# Fitting a nanobody to a rhodanese domain

How can a binder cover a greasy surface while also satisfying the polar groups around it? That was the problem at a mostly helical site on a rhodanese domain-containing protein from Actinomycetota, where aliphatic side chains and a tyrosine lay among aspartates, a glutamine and exposed backbone.

Target: MGDIPQVPATELPDDFTDEPGRVLLDVREDDEWNAGHVRGALHIPLGEIPARLDEIDLDSELLVICHSSGRSMRVLQYLEQVGVDGSCVRGGMLAWLENEKPVQTGSGDSRSSDAGSSGDAK

Starting nanobody: EVQLVESGGGLVQPGGSLTLSCAASGFTISDYVMAWYRQAPGKKRELVAYILADDRTNYMKSVKGRFTISRDNAKNSVYLQMNSLRAEDTAVYYCAAFGPIYRPGYWGQGTLVTVSS

The two are predicted to dock like this:
Amino acid sequence: MGDIPQVPATELPDDFTDEPGRVLLDVREDDEWNAGHVRGALHIPLGEIPARLDEIDLDSELLVICHSSGRSMRVLQYLEQVGVDGSCVRGGMLAWLENEKPVQTGSGDSRSSDAGSSGDAK
Amino acid sequence: EVQLVESGGGLVQPGGSLTLSCAASGFTISDYVMAWYRQAPGKKRELVAYILADDRTNYMKSVKGRFTISRDNAKNSVYLQMNSLRAEDTAVYYCAAFGPIYRPGYWGQGTLVTVSS
Repeated sequence: MGDIPQVPATELPDDFTDEPGRVLLDVREDDEWNAGHVRGALHIPLGEIPARLDEIDLDSELLVICHSSGRSMRVLQYLEQVGVDGSCVRGGMLAWLENEKPVQTGSGDSRSSDAGSSGDAK
Repeated sequence: EVQLVESGGGLVQPGGSLTLSCAASGFTISDYVMAWYRQAPGKKRELVAYILADDRTNYMKSVKGRFTISRDNAKNSVYLQMNSLRAEDTAVYYCAAFGPIYRPGYWGQGTLVTVSS
């Protein structure tokens, strides 16, 4: 029942690829992810979270992002039941973009795509 | 009525082994994330291990390599094999089940494990 912490996008790095001890979990659908996402984020659509729970590193600080905040809060409530604590990125990808933080489109350099798994995007 | 009933707790010497069992009734565990938690006196309840519906597993760092979670869908049961037990493993151990993201989870009553010389 306790309040889920929120973190402003401005306090977060632009790229999570080499962010030790922290995971940014993007719970949006594939089309939203492909249209623009934070580089280095872990992508698991909300409905897939129970089936893919093992992809979330239990020893890392967890941050969850969606379009605004609703899906992230729902995922965090579920994860709290499982014993995984985390924080919501305040305002989601909307806030990320409003603060002019960079995004990556499609795959190439993202862990969520298999089409460009080789050094392809170029 | 949904029930999760833990068993197998007891007193064991350091370095020893113990198997906890969790029998589920009122639902079928095959599509659930099944988990073990523990709570030591004066401490917050903490996740020990979980097993996904497709049998992939994960463990907290302090028990990895010593504990093994498993499930038997035919018996509607989940197990925690605990090896190389230490005094800090002393706790009440709880079985839990988590289904779809929009549903609350189920919890058992707990079984006490005491690791003591």

All structures and outcomes here were computed from predicted interfaces, not measured. Numbering runs sequentially along each chain, without an antibody scheme. Each step mutated the template, the best nanobody so far, and residues belong to the nanobody unless marked as the target's.

## 1. V33I and F98P

V33 in CDR1 rested on target P50, and F98 in CDR3 covered target Y78, Q81 and V82. With isoleucine and proline there, the design ranked far lower. No reliable pose emerged, though proline may have distorted the base of CDR3.

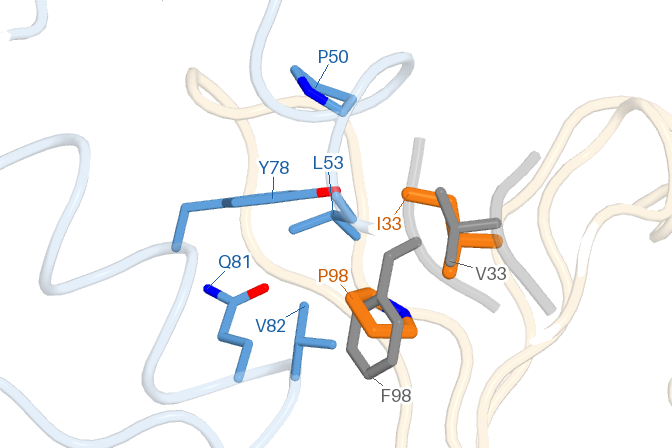
F98P and V33I near target P50, Y78, Q81 and V82, with old side chains gray, new ones orange and target residues blue. In every panel, a dashed line is a polar contact in that particular model; the text counts only contacts that most of the models share.

## 2. F98Y and Y102F

Within CDR3, F98 gained a hydroxyl, while Y102, which touched target L46 and R74, lost one. This was a much poorer predicted binder. Its placement was uncertain, but keeping both rings was evidently not enough.

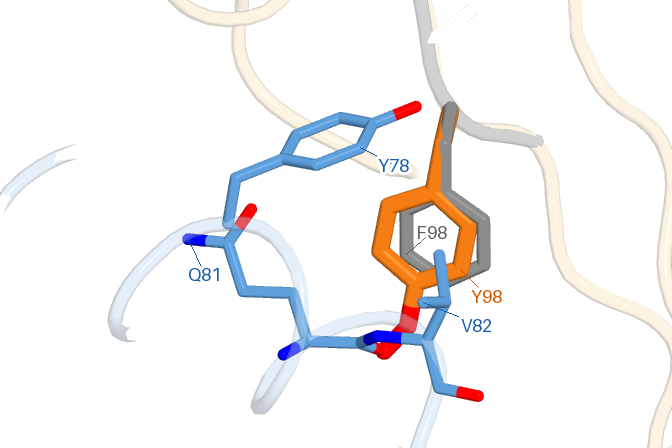
F98Y beside target Y78, Q81 and V82.

## 3. V33I and L52K

V33I returned, with lysine replacing CDR2's L52, which lay against target D54. The pair was inferior by the score. Lysine might have been expected to pair with the aspartate, but no dependable model supported this.

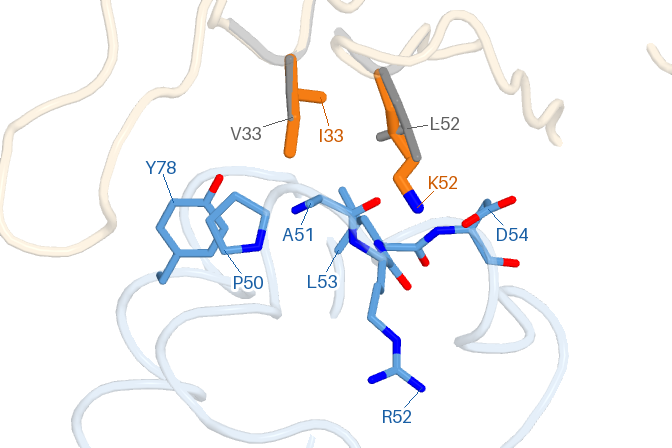
L52K and V33I overlaid on the earlier pose, near target P50 and D54.

## 4. I29F and N58E

I29 in CDR1 had no steady target contact, and N58 in CDR2 only grazed target D54 and L58. The mutant ranked lower. Its contacts were unresolved, although glutamate could have been repelled by target D54.

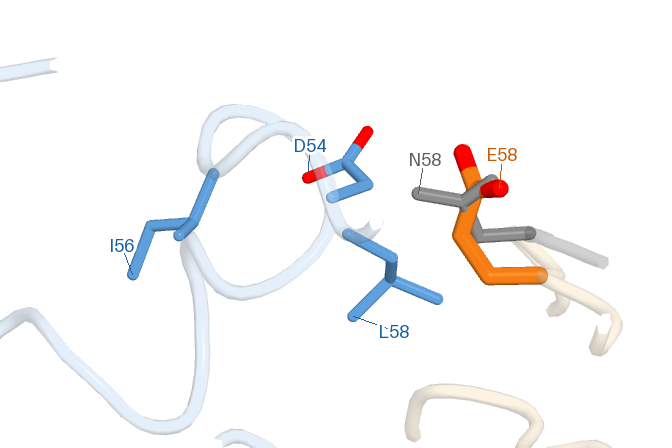
N58E near target D54, I56 and L58.

## 5. N58I and G99F

The peripheral N58 became isoleucine, and phenylalanine replaced CDR3's G99, whose backbone hydrogen-bonded to target Y78. Predicted binding was far poorer, with no convincing pose. That backbone bond may have depended on glycine's small size or flexibility.

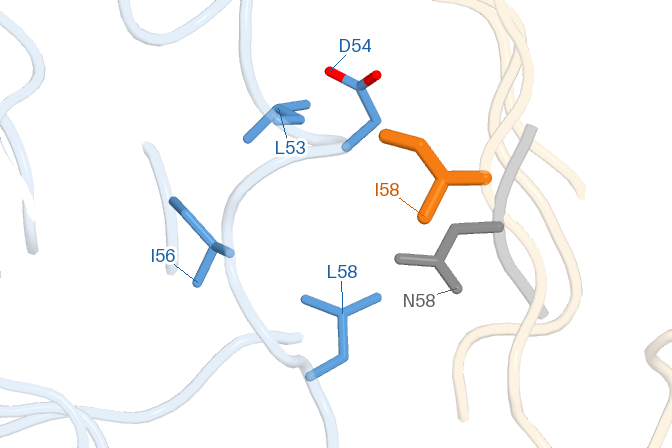
N58I near target D54 and L58.

## 6. Y50G and F98I

Y50 in CDR2 hydrogen-bonded to the backbone of target L53 and D54 and packed against both and target L58. Removing its ring along with that of F98 proved far inferior by the score. The complex could not be modelled confidently, perhaps because too much packing surface was gone.

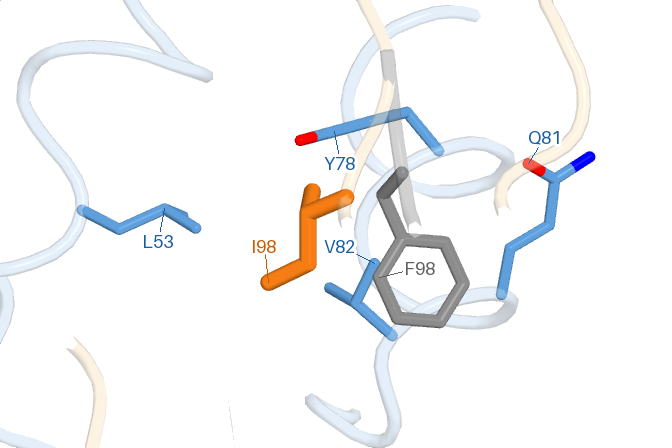
F98I near target Y78, Q81 and V82.

## 7. Y50F and G99I

Here Y50 lost only its hydrogen-bonding hydroxyl, while G99, next to target Y78, gained a branched side chain. The variant ranked far below the template and had no clear binding mode. Lost hydrogen bonds or crowding could each explain this.

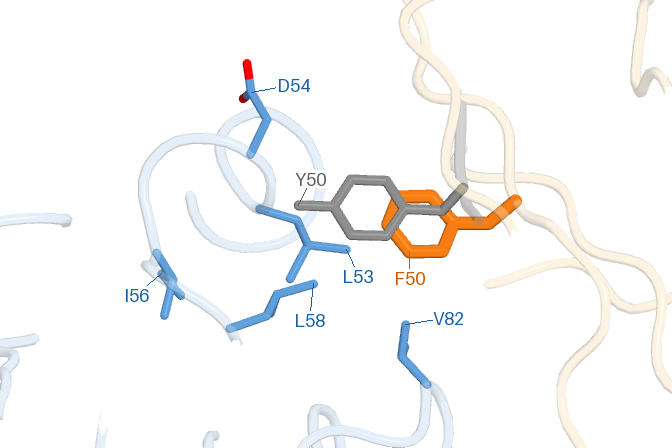
Y50F beside target L53, D54 and L58.

## 8. F98H and G105P

Histidine replaced F98 against target Y78, Q81 and V82, and proline replaced CDR3's G105, whose backbone hydrogen-bonded to target Q81. This was a better predicted binder and became the template.

H98 kept the same neighbours, while P105 traded the hydrogen bond for packing against target Q81. Proline may have stiffened the loop, or a smaller, polar ring may have suited the glutamine's surroundings; the two effects were not separated.

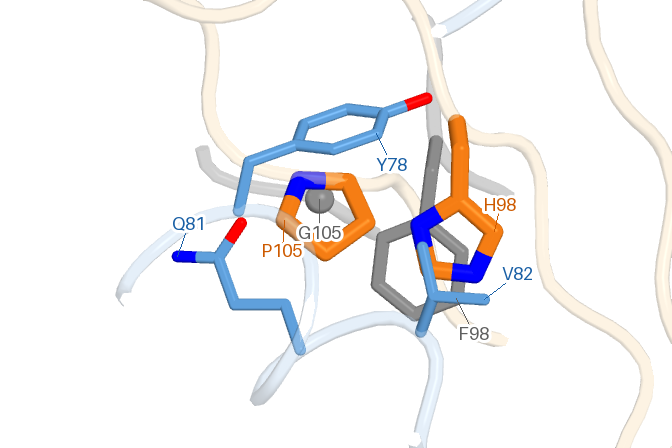
F98H and G105P with target Y78, Q81 and V82.

## 9. Y50K and I101M

Lysine replaced the backbone-binding Y50, and methionine replaced CDR3's I101, which nestled among target L46, I49, P50, R74 and Y78. The result was far inferior by the score. No trustworthy pose was found; flexible chains perhaps fitted less snugly than a ring and a branched group.

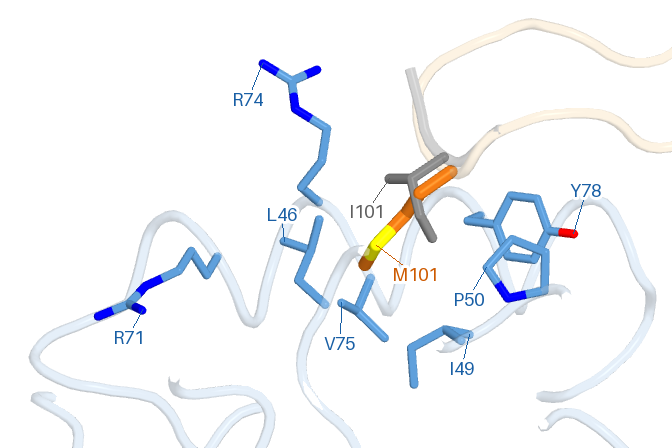
I101M overlaid on the earlier pose, near target L46, I49 and Y78.

## 10. N58Q and G99P

N58, now resting on target L58, was lengthened, and G99, still bonded to target Y78, became proline. The design ranked much lower, its contacts undetermined. Proline lacks an amide hydrogen and restricts the backbone, either of which might have disrupted the bond.

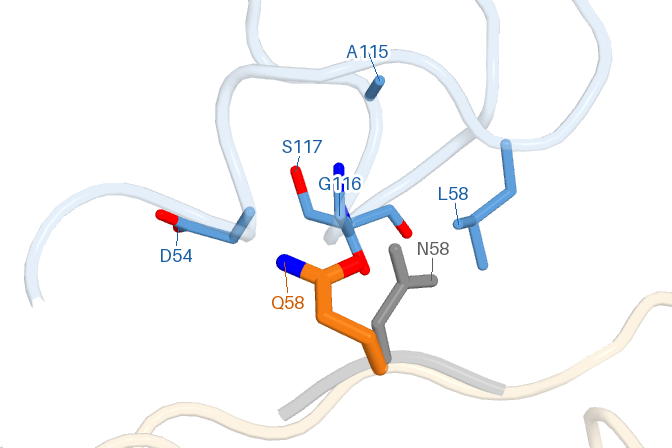
N58Q superimposed on the earlier pose, near target D54 and L58.

## 11. R56W and Y102D

R56 in CDR2 formed a salt bridge with target D54 and a hydrogen bond to the backbone of target A51; Y102 leaned on target L46 and R74. Tryptophan and aspartate made a far poorer predicted binder. The pose was unreliable, but losing the charge pair or the aromatic packing was a plausible cause.

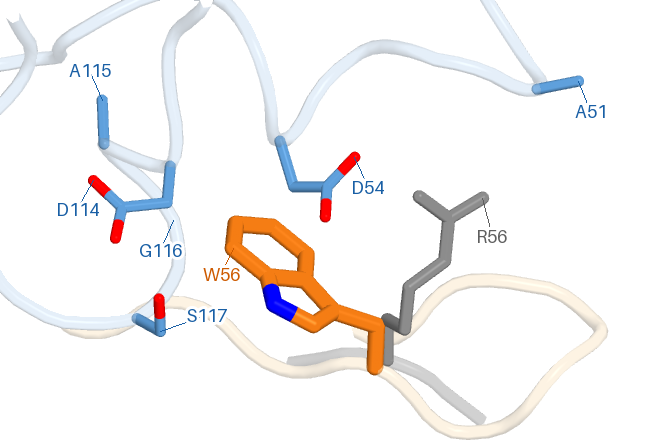
R56W overlaid on the earlier pose, near target A51 and D54.

## 12. Y50E and L52F

Y50 and L52, both touching target L53 and D54, became glutamate and phenylalanine. The ranking fell sharply, and no firm placement emerged. An acid beside target D54 was probably unfavorable, and the larger residue at 52 may have added strain.

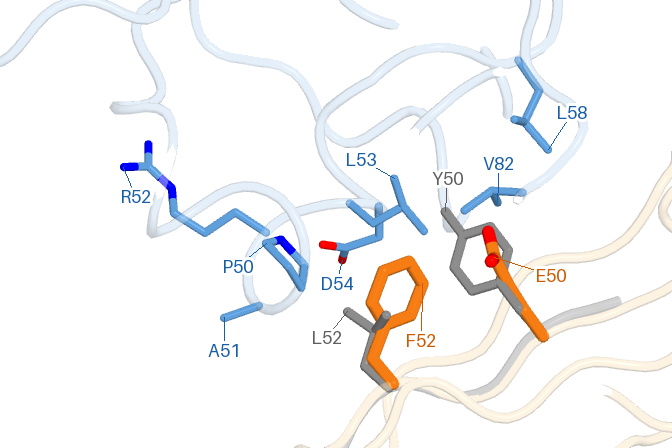
Y50E and L52F superimposed on the earlier pose, around target L53 and D54.

## 13. H98F and P100D

H98, against target Y78, Q81 and V82, reverted to phenylalanine, and aspartate replaced CDR3's P100, which only brushed target P50 and Y78. The variant ranked about level, so the template stayed.

Both positions kept their contacts. Framework Y37 gained a hydrogen bond to the backbone of target Q81, possibly offsetting Y50's lost hold on target D54 and I101's on target P50.

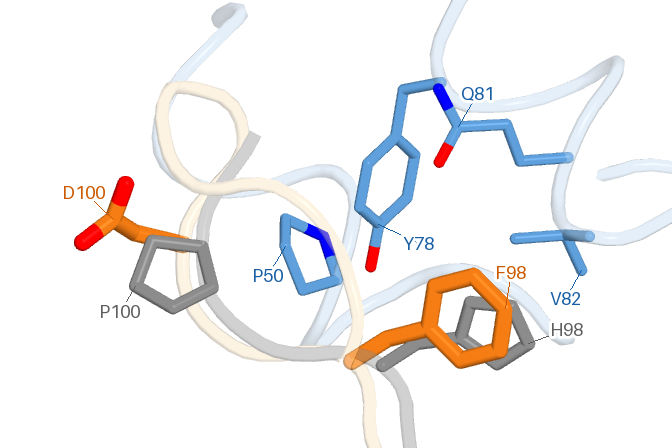
H98F and P100D with target P50, Y78, Q81 and V82.

## 14. R56E and N58P

Glutamate reversed the charge of R56, the partner of target D54, and proline replaced N58 beside target L58. By the score, this was far inferior. Without a credible pose, charge repulsion and a distorted CDR2 remained only possible explanations.

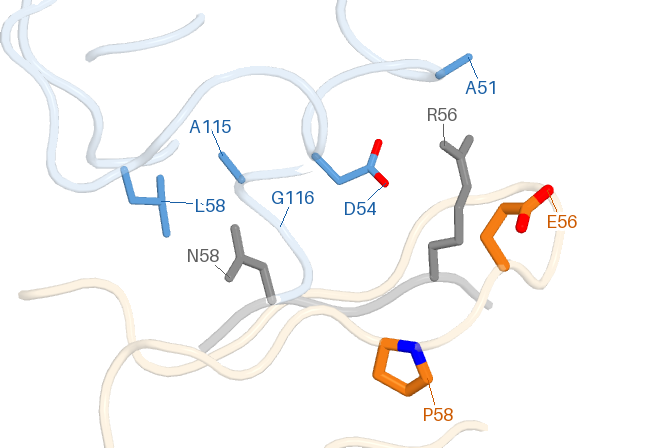
R56E and N58P overlaid on the earlier pose, near target A51, D54 and L58.

## 15. Y32D and I101L

Y32 in CDR1, which had no stable target contact, became aspartate, and I101, in the hydrophobic patch around target L46 and Y78, became leucine. The design ranked far higher and was carried forward.

L101 reached target V75 but left target I49, and D32 still had no steady partner. Framework K61 lost its salt bridge to target D59, H98 its contact with target Y78, and Y102 its contact with target L46. These changes did not explain the gain.

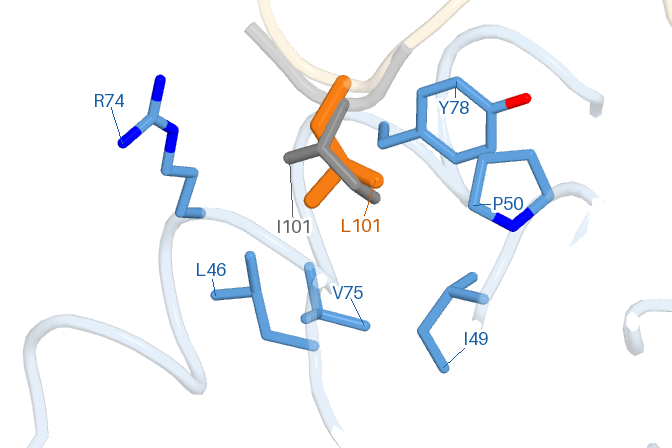
I101L among target L46, I49, P50, R74, V75 and Y78.

## 16. L101I and P105G

L101 in the hydrophobic patch and P105 against target Q81 returned to their starting identities. Predicted binding was essentially unchanged, and the template was kept.

I101 exchanged target V75 for target I49, and G105 recovered its hydrogen bond. V33, K61 and H98 regained interactions with target P50, D59 and Y78, respectively. The previous gain thus survived without leucine, hinting at an indirect contribution from D32.

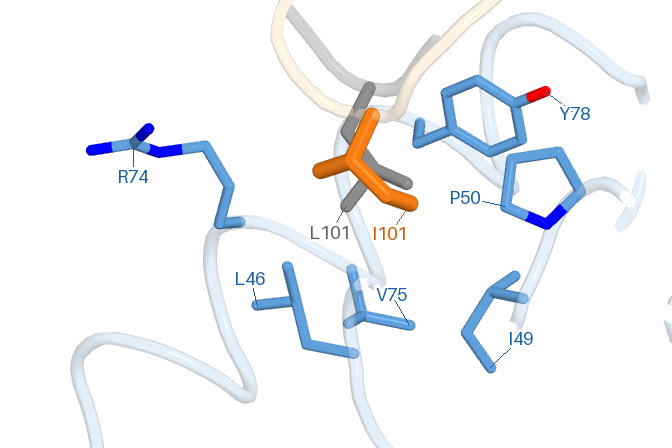
L101I among target L46, I49, V75 and Y78.

## 17. P100D and L101I

P100, skimming target P50 and Y78, became aspartate, while L101, touching target L46, P50, R74, V75 and Y78, became isoleucine. This design was superior by the score and became the template.

D100 stayed at the margin, and I101 packed against target L46, I49, V75 and Y78. Aspartate may have let the loop settle differently, but each mutation had earlier appeared in a neutral pair, so neither earned sole credit.

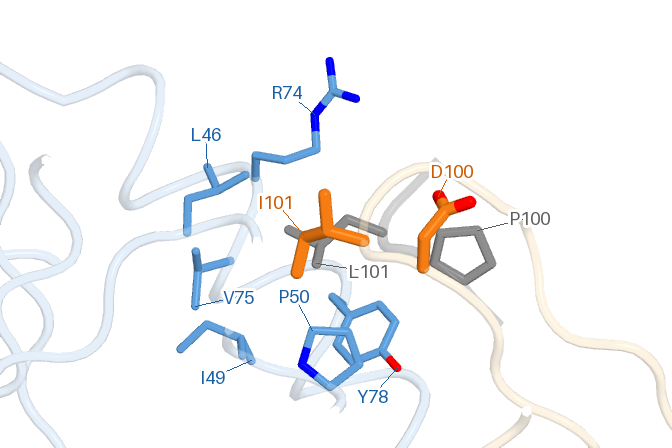
L101I and P100D near target L46, I49, P50, V75 and Y78.

## What the predictions favored

The best design came from step 17. Carrying Y32D, F98H, P100D and G105P, it was a far better predicted binder than the start, with a confidently modelled interface.

Final nanobody: EVQLVESGGGLVQPGGSLTLSCAASGFTISDDVMAWYRQAPGKKRELVAYILADDRTNYMKSVKGRFTISRDNAKNSVYLQMNSLRAEDTAVYYCAAHGDIYRPPYWGQGTLVTVSS

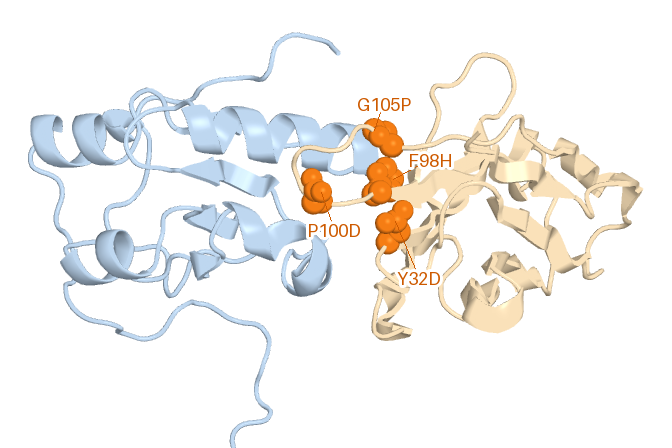
The final complex, with the target pale blue, the binder pale orange and side chains that differ from the start as orange spheres.

On the hydrophobic patch, the predictions favored isoleucine or leucine at 101, with Y102 alongside on target L46 and R74. Histidine or phenylalanine at 98 covered target Q81 and V82, whose backbone was held by Y37, and glycine at 99 bonded to target Y78. Proline and glycine both served at 105.

Around target D54, they favored tyrosine at 50 for backbone hydrogen bonds, leucine at 52 for packing and arginine at 56 for the salt bridge. L47 and N58 covered target L58, and K61 met target D59. Added aspartates were accommodated at 32 and 100, where target contact was minimal.

The predictions argued against acids near target D54, replacing Y50, R56, G99 or Y102, and putting proline, tyrosine or isoleucine at 98. Because every mutation came with a partner, these cautions rest on combinations rather than isolated effects.